# Designing a nanobody against Fas apoptotic inhibitory molecule 1

Target, Fas apoptotic inhibitory molecule 1: MTDLVAVWDVALSDGVHKIEFEHGTTSGKRVVYVDGKEEIRKEWMFKLVGKETFYVGAAKTKATINIDAISGFAYEYTLEINGKSLKKYMEDRSKTTNTWVLHMDGENFRIVLEKDAMDVWCNGKKLETAGEFVDDGTETHFSIGNHDCYIKAVSSGKRKEGIIHTLIVDNREIPEIAS

Starting nanobody, numbered sequentially like the target: QVQLVESGGGLVQAGDSLRLSCAASGRTDSIYVMAWFRQAPGKEREFVAAIIWSGSPTYYADSVRGRFTISKDNAKNTVNLRMNSLKSEDTAIYYCAASTEAPNNRGARPDFYDYWGQGTQVTVSS

Predicted complex (target, then binder):
Amino acid sequence: MTDLVAVWDVALSDGVHKIEFEHGTTSGKRVVYVDGKEEIRKEWMFKLVGKETFYVGAAKTKATINIDAISGFAYEYTLEINGKSLKKYMEDRSKTTNTWVLHMDGENFRIVLEKDAMDVWCNGKKLETAGEFVDDGTETHFSIGNHDCYIKAVSSGKRKEGIIHTLIVDNREIPEIAS
Amino acid sequence: QVQLVESGGGLVQAGDSLRLSCAASGRTDSIYVMAWFRQAPGKEREFVAAIIWSGSPTYYADSVRGRFTISKDNAKNTVNLRMNSLKSEDTAIYYCAASTEAPNNRGARPDFYDYWGQGTQVTVSS
């Protein structure tokens, strides 16, 4: 019998991971699935509240589910990533990454740039890249199948505005996903 | 402060391979990009290759692309330059350089880099 009480989507550099949580409010049963794979199963728990900690994705990102009672009638389920609420984690991530989604060759591609490392990910795999210094910035080149891709980094010329990153695929600019 | 020390230079024959190393010490966690430059007698210092310290991107001058490979070993705080198919025109003093800023269009210019090693001589005889 499925006791599904929470579902979360967590965006990491290697992909969007689905976390599903089952909780038995009589037995204290706890089950955690990550991307459909069972990570935790406890059929019987003496305490009906508490925490469950597990790891998500290629980088083994730490996740914790909190189970808290609301009055005497209901439970609240929250997710923390690396010790931050899911909301705070996602806000911080938007400052340090750029994400693009595009459809080509009958397939969807999720491309992520990690700004601090300048590493590029596509559908869960880190890509080999080649850099070029150009007149107005830098280019980071890579391939997806037979498609020529690069991310162009351009300084605005103003210290406070930072660096603008633009994804080009087959000479077309791909708009970034809005936060 | 960051200190850089090059090693691995020497005399080799045209067509040979050679590996240079640059050891970084001090506040190495502030380094964003590491590079190799070279200077032949009577010429200006020229860009050879660069690598992002905490990431994967690499950059090469056209004259060395396909022959030279820059790599890093973060555990040893070193950057390496493997030089294959060496030519007499590769003869120069090779310098390691570092910057704490992300590269832009000036990443191939010596004035972008704040820290420099003392250099190591590479001589390629015909």

All structures and outcomes here come from computed predictions, not from measurements of binding.

## 1. Ala50Thr

The nanobody's Ala50, in CDR2, grazes the target's Phe133. What does a larger, branched side chain do here?

Result: The design ranks worse, and the starting sequence remains the baseline. No reliable pose emerges; threonine may crowd the space beside Phe133.

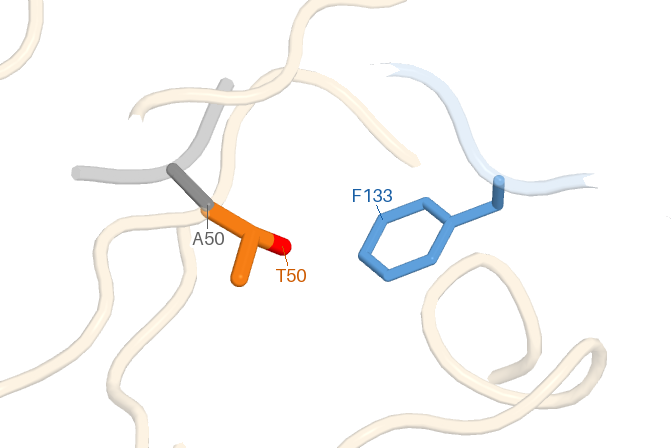
Ala50Thr beside Phe133, with the old side chain gray, the new one orange and target residues blue. In every panel, a dashed line is a polar contact in that particular model; the description keeps to bonds found in a majority of the models.

## 2. Pro57Asn/Tyr59Asn

In CDR2, Pro57 rests on the target's Met118, while Tyr59 lies across its Gly131, Glu132, Phe133 and Thr138. What happens when both become asparagine?

Result: Predicted binding is far weaker, so the baseline stays. The placement is uncertain. Small polar amides probably replace ring packing poorly, though the two mutations cannot be separated.

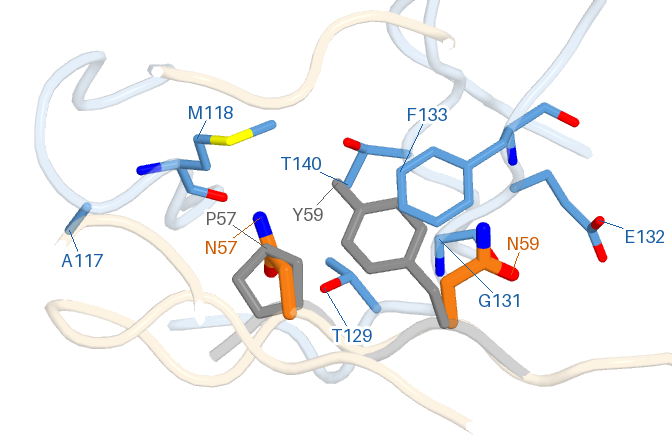
Pro57Asn/Tyr59Asn overlaid on the earlier pose, near target Met118 and Gly131 to Phe133.

## 3. Thr58His/Asn104His/Asn105Phe/Gly107Ala

Thr58 forms a backbone hydrogen bond with target Gly131. In CDR3, Asn105 packs on target Asp135 and Asp136 and bonds to Asp135's backbone; Asn104 and Gly107 brush target Phe133. How does enlarging all four fare?

Result: Predicted affinity falls, and the mutations are dropped. Without a dependable pose the cause is unclear, although phenylalanine seems ill suited to an acidic loop.

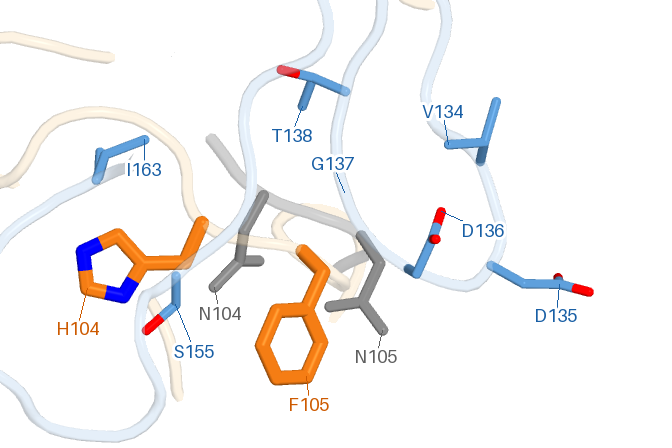
Asn104His and Asn105Phe near target residues Val134 to Thr138.

## 4. Ser56Asp

Ser56 in CDR2 hydrogen-bonds to target Asp119 through both backbone and side chain. What does a negative charge do here?

Result: Predicted affinity rises, making this the baseline. Asp56 keeps the backbone bond and forms a salt bridge with target Lys126, while Asn105 gains packing on target Gly137. Reaching the lysine may outweigh repulsion from nearby Asp119.

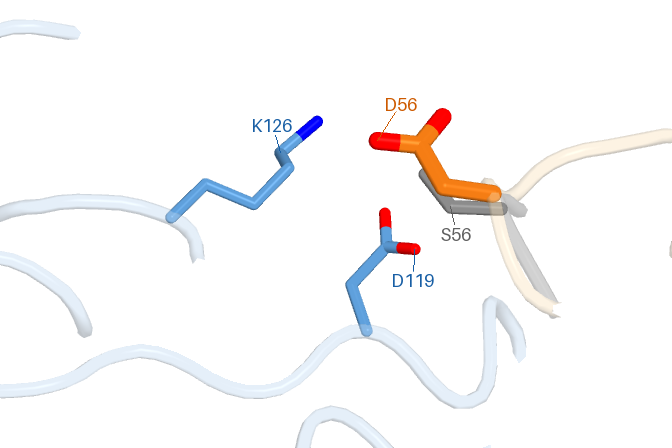
Ser56Asp with target Asp119 and Lys126.

## 5. Gly55Ser/Pro57Gly/Tyr59Leu

Gly55 skims target Ala117 and Asp119, Pro57 contacts target Met118, and Tyr59 covers the target strand from Gly131 to Phe133. How does CDR2 respond to replacing all three?

Result: The design ranks far worse and is discarded. It has no trustworthy pose. Glycine removes packing surface and stiffness, and leucine lacks tyrosine's flat face; either could contribute.

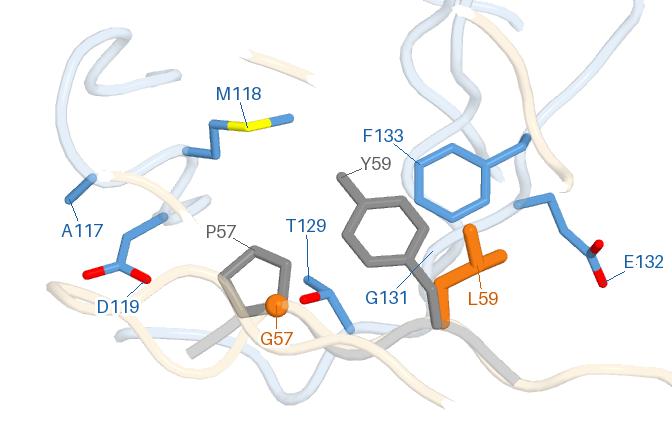
Pro57Gly and Tyr59Leu overlaid on the earlier pose, near target Met118 and Phe133.

## 6. Val33Leu/Pro57Val/Asn104Ser

Val33 in CDR1 has no consistent target contact, Pro57 sits against target Met118, and Asn104 lightly touches target Phe133, Gly137 and Thr138. What is the combined effect?

Result: The predicted effect is positive, and all three enter the baseline. Val57 packs on target Met118 and Thr140, and Ile52 gains target Ala117. Leu33 and Ser104 make little contact. Broader nonpolar packing may explain the gain, despite Asp56 losing its backbone bond and Pro103 its packing on Phe133.

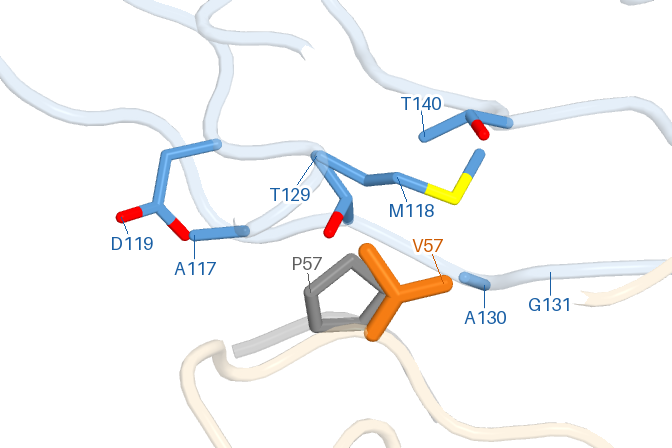
Pro57Val near target Met118 and Thr140.

## 7. Tyr59Asn

Tyr59 still spans target Gly131, Glu132 and Phe133. What does asparagine do as the only mutation?

Result: Predicted affinity is far lower, so tyrosine stays. The complex cannot be modelled with confidence. Tyr59 is isolated here, suggesting that its broad ring anchors the nanobody on this strand.

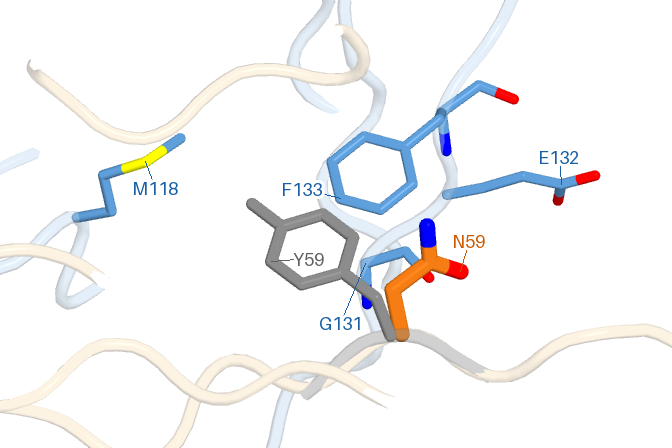
Tyr59Asn overlaid on the earlier pose, beside target Gly131, Glu132 and Phe133.

## 8. Asp56Asn/Ser104Thr/Arg106Glu

Asp56 pairs with target Lys126. Ser104 has glancing contacts, including target Ser155, and Arg106 grazes target Gly157 and Lys158. What follows from changing these charges and adding a methyl group?

Result: Predicted affinity is about the same, and the baseline is retained. The salt bridge disappears and Glu106 finds no steady partner, but Thr104 packs on Ser155 and the nanobody's Phe112 on Lys158. Gains may offset losses.

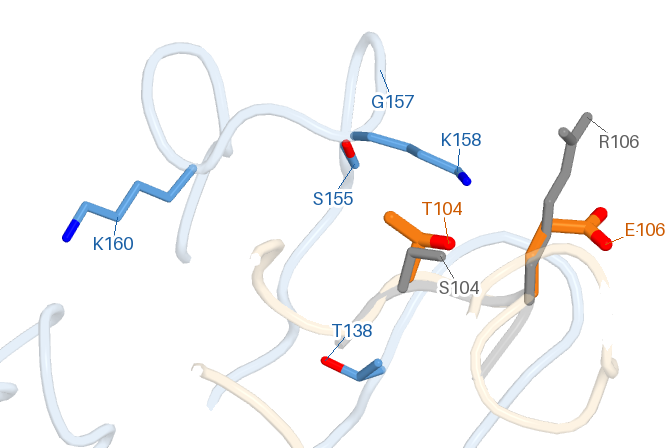
Ser104Thr and Arg106Glu near target Ser155, Gly157 and Lys158.

## 9. Thr58Tyr/Tyr59Val/Gly107Phe

Thr58 and Tyr59 hold the target strand around Gly131, while Gly107 just reaches target Phe133. What happens with rings at 58 and 107 and valine at 59?

Result: The predicted effect is strongly negative, and nothing is kept. No convincing pose is found. Losing Tyr59 could suffice, as design 7 suggests, so the added rings cannot be judged.

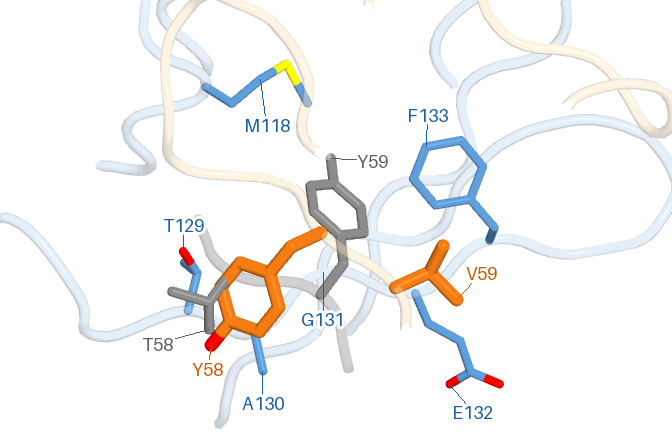
Thr58Tyr and Tyr59Val near target residues Thr129 to Phe133.

## 10. Tyr32Phe/Ala102Phe

Tyr32 in CDR1 hydrogen-bonds to the backbone of target Lys115 and Asp116 and packs on Asp116. Ala102 in CDR3 has no regular partner. How does phenylalanine fare at both?

Result: Predicted binding is stronger, giving a new baseline. Phe32 loses those bonds, but Phe102 packs on target Met118, Thr138, Ala153 and Ile163. Covering this largely hydrophobic patch is the likely benefit, though neither mutation is tested alone. Asp56's backbone bond and Pro103's contact with target Phe133 return, while Ala108 leaves that ring.

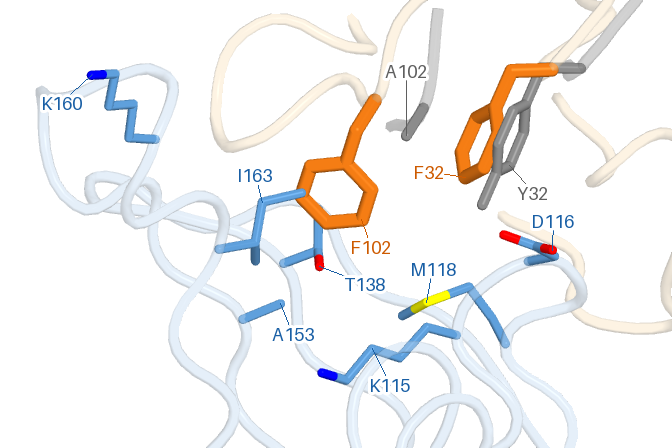
Tyr32Phe and Ala102Phe with target Asp116, Met118, Ala153 and Ile163.

## 11. Met34Val/Asp56Ser/Asn105Lys/Gly107Ser

Met34 makes no lasting target contact, and Asp56 sits between target Asp119 and Lys126. Asn105 lies along target Asp135 to Gly137, and Gly107 skims target Phe133. What do these four mutations do together?

Result: The design ranks better and becomes the baseline. Ser56 hydrogen-bonds to both Asp119 and Lys126 without charge repulsion. Lys105 forms a salt bridge with Asp135 and a backbone bond with target Val134, and joins Ser107 in packing on Phe133. Phe32 settles on target Met118, and Tyr59 and Pro103 on target Thr138; Val34 stays out of contact. Several of these changes may share the credit.

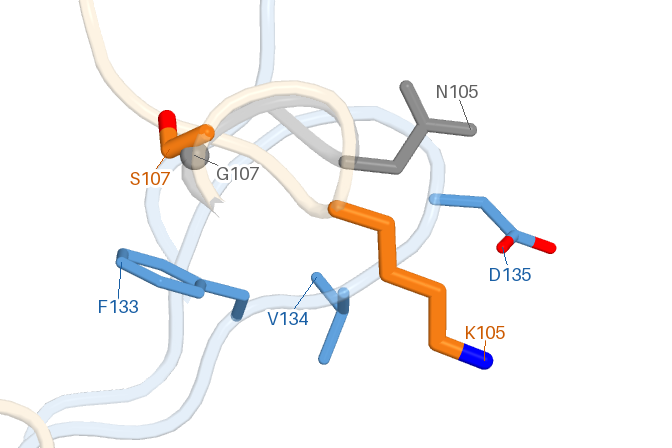
Asn105Lys and Gly107Ser by target Phe133, Val134 and Asp135, with the old binder overlaid on the new pose.

## 12. Leu33Ile

Leu33 now brushes target Phe133. Does moving the side chain's branch point matter?

Result: Predicted binding is essentially unchanged, so leucine stays. Ile33 packs on Phe133, but the closer contact apparently adds little.

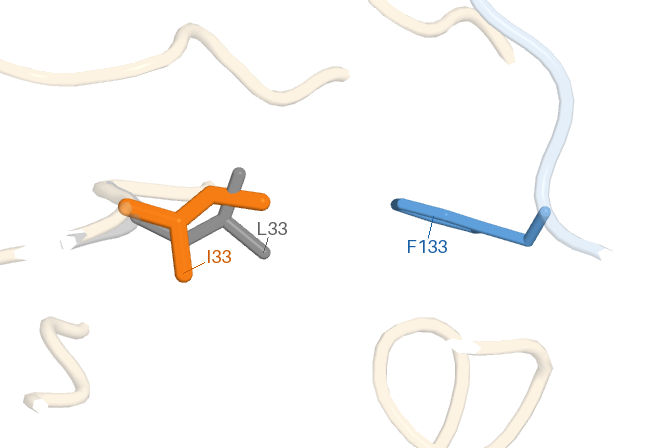
Leu33Ile beside target Phe133.

## 13. Lys105Asn

Lys105 lies along target Phe133 to Asp135, with a backbone bond and a salt bridge. What does restoring asparagine do?

Result: The design ranks about level, and the baseline keeps lysine. Asn105 preserves the packing and the backbone bond to Val134, and hydrogen-bonds to Asp135. The positive charge therefore seems dispensable, and is unlikely to explain design 11's gain.

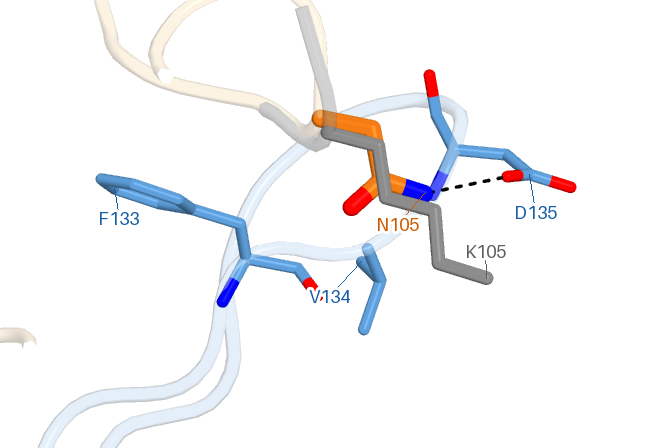
Lys105Asn with target Phe133, Val134 and Asp135.

## 14. Leu33Asp/Ser56Gln/Pro103Leu

Leu33 borders target Phe133, Ser56 links target Asp119 and Lys126, and Pro103 rests on target Phe133 and Thr138. What comes of replacing all three?

Result: Predicted affinity falls steeply, and the design is set aside. Its pose is unresolved. A charge beside Phe133, a longer side chain at 56 or a looser CDR3 could each be responsible.

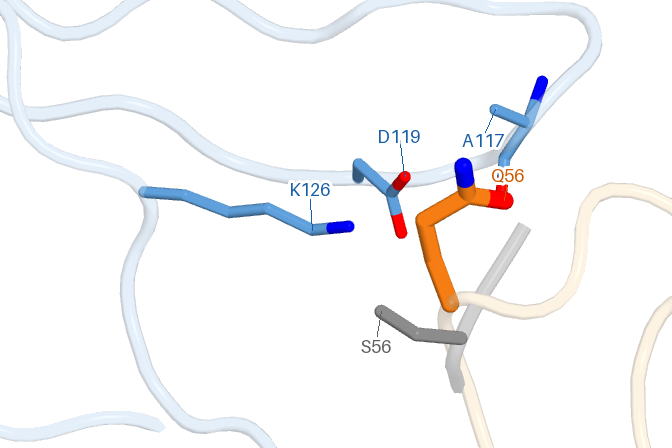
Ser56Gln overlaid on the earlier pose, near target Ala117, Asp119 and Lys126.

## 15. Phe102Ile/Ser104Phe

Phe102 covers target Met118, Ala153 and Ile163, while Ser104 sits against target Gly137. What if the ring moves from 102 to 104?

Result: Predicted binding is weaker, so the baseline holds. Ile102 only grazes Met118 and Ile163. Phe104 reaches target Ser155 and Ile163, and Ala108 replaces Lys105 against target Phe133. The relocated ring apparently fails to compensate for the lost packing.

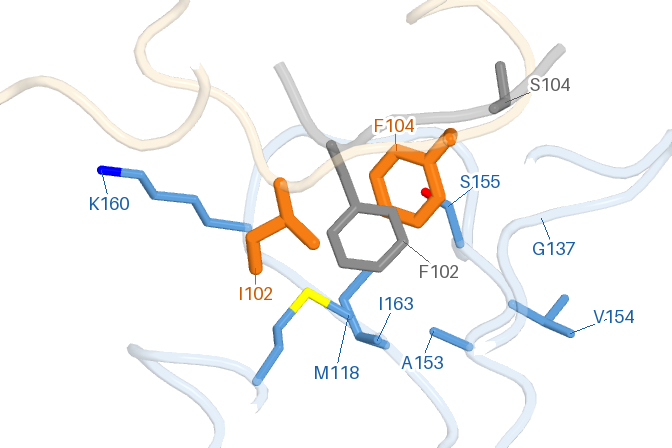
Phe102Ile and Ser104Phe near target Met118, Ala153, Ser155 and Ile163.

## 16. Ser104Phe

Ser104 contacts Gly137 in the target's loop. What does phenylalanine do here with Phe102 left in place?

Result: Predicted affinity is lower, and serine stays. Phe104 still packs on Gly137, but Lys105 loses its packing on target Phe133 and Val134, while Ala108 gains Phe133. The bulky ring probably shifts this part of CDR3.

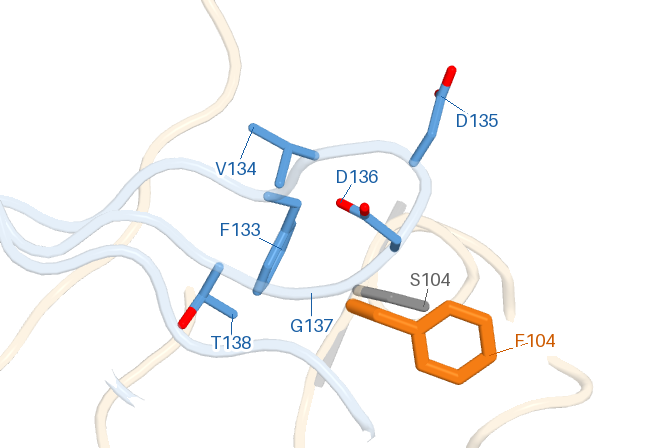
Ser104Phe near target residues Phe133 to Thr138.

## The final design and what the target wants

Design 11 is the overall best, ranking far better than the start with a confidently predicted interface. It carries Tyr32Phe/Val33Leu/Met34Val/Pro57Val/Ala102Phe/Asn104Ser/Asn105Lys/Gly107Ser, with position 56 back at serine.

Final sequence: QVQLVESGGGLVQAGDSLRLSCAASGRTDSIFLVAWFRQAPGKEREFVAAIIWSGSVTYYADSVRGRFTISKDNAKNTVNLRMNSLKSEDTAIYYCAASTEFPSKRSARPDFYDYWGQGTQVTVSS

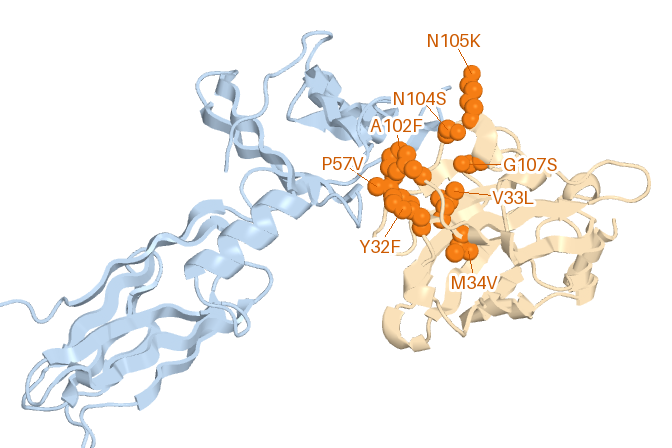
The final complex, with the target pale blue, the nanobody pale orange and side chains that differ from the start as orange spheres.

The predictions favor nonpolar packing around the target's Met118 and Phe133. The nanobody's Phe32, Ile52, Val57 and Phe102 surround Met118, with the ring at 102 extending to target Ala153 and Ile163. Framework Phe47 joins Tyr59, Pro103, Lys105 and Ser107 against Phe133. Tyrosine at 59 has the clearest support, since every design replacing it ranks far worse.

Around that packing, the predictions favor a short polar residue at 56, facing target Asp119 and Lys126, and backbone bonds from 58 to target Gly131 and from 105 to target Val134. Lysine and asparagine serve about equally at 105, as do leucine and isoleucine at 33.

They disfavor losing Tyr59, enlarging Ala50 to threonine and placing a bulky ring at 104. Replacing Phe102 or Pro103, or putting a charge at 33, also looks risky, although those mutations appear only in combinations.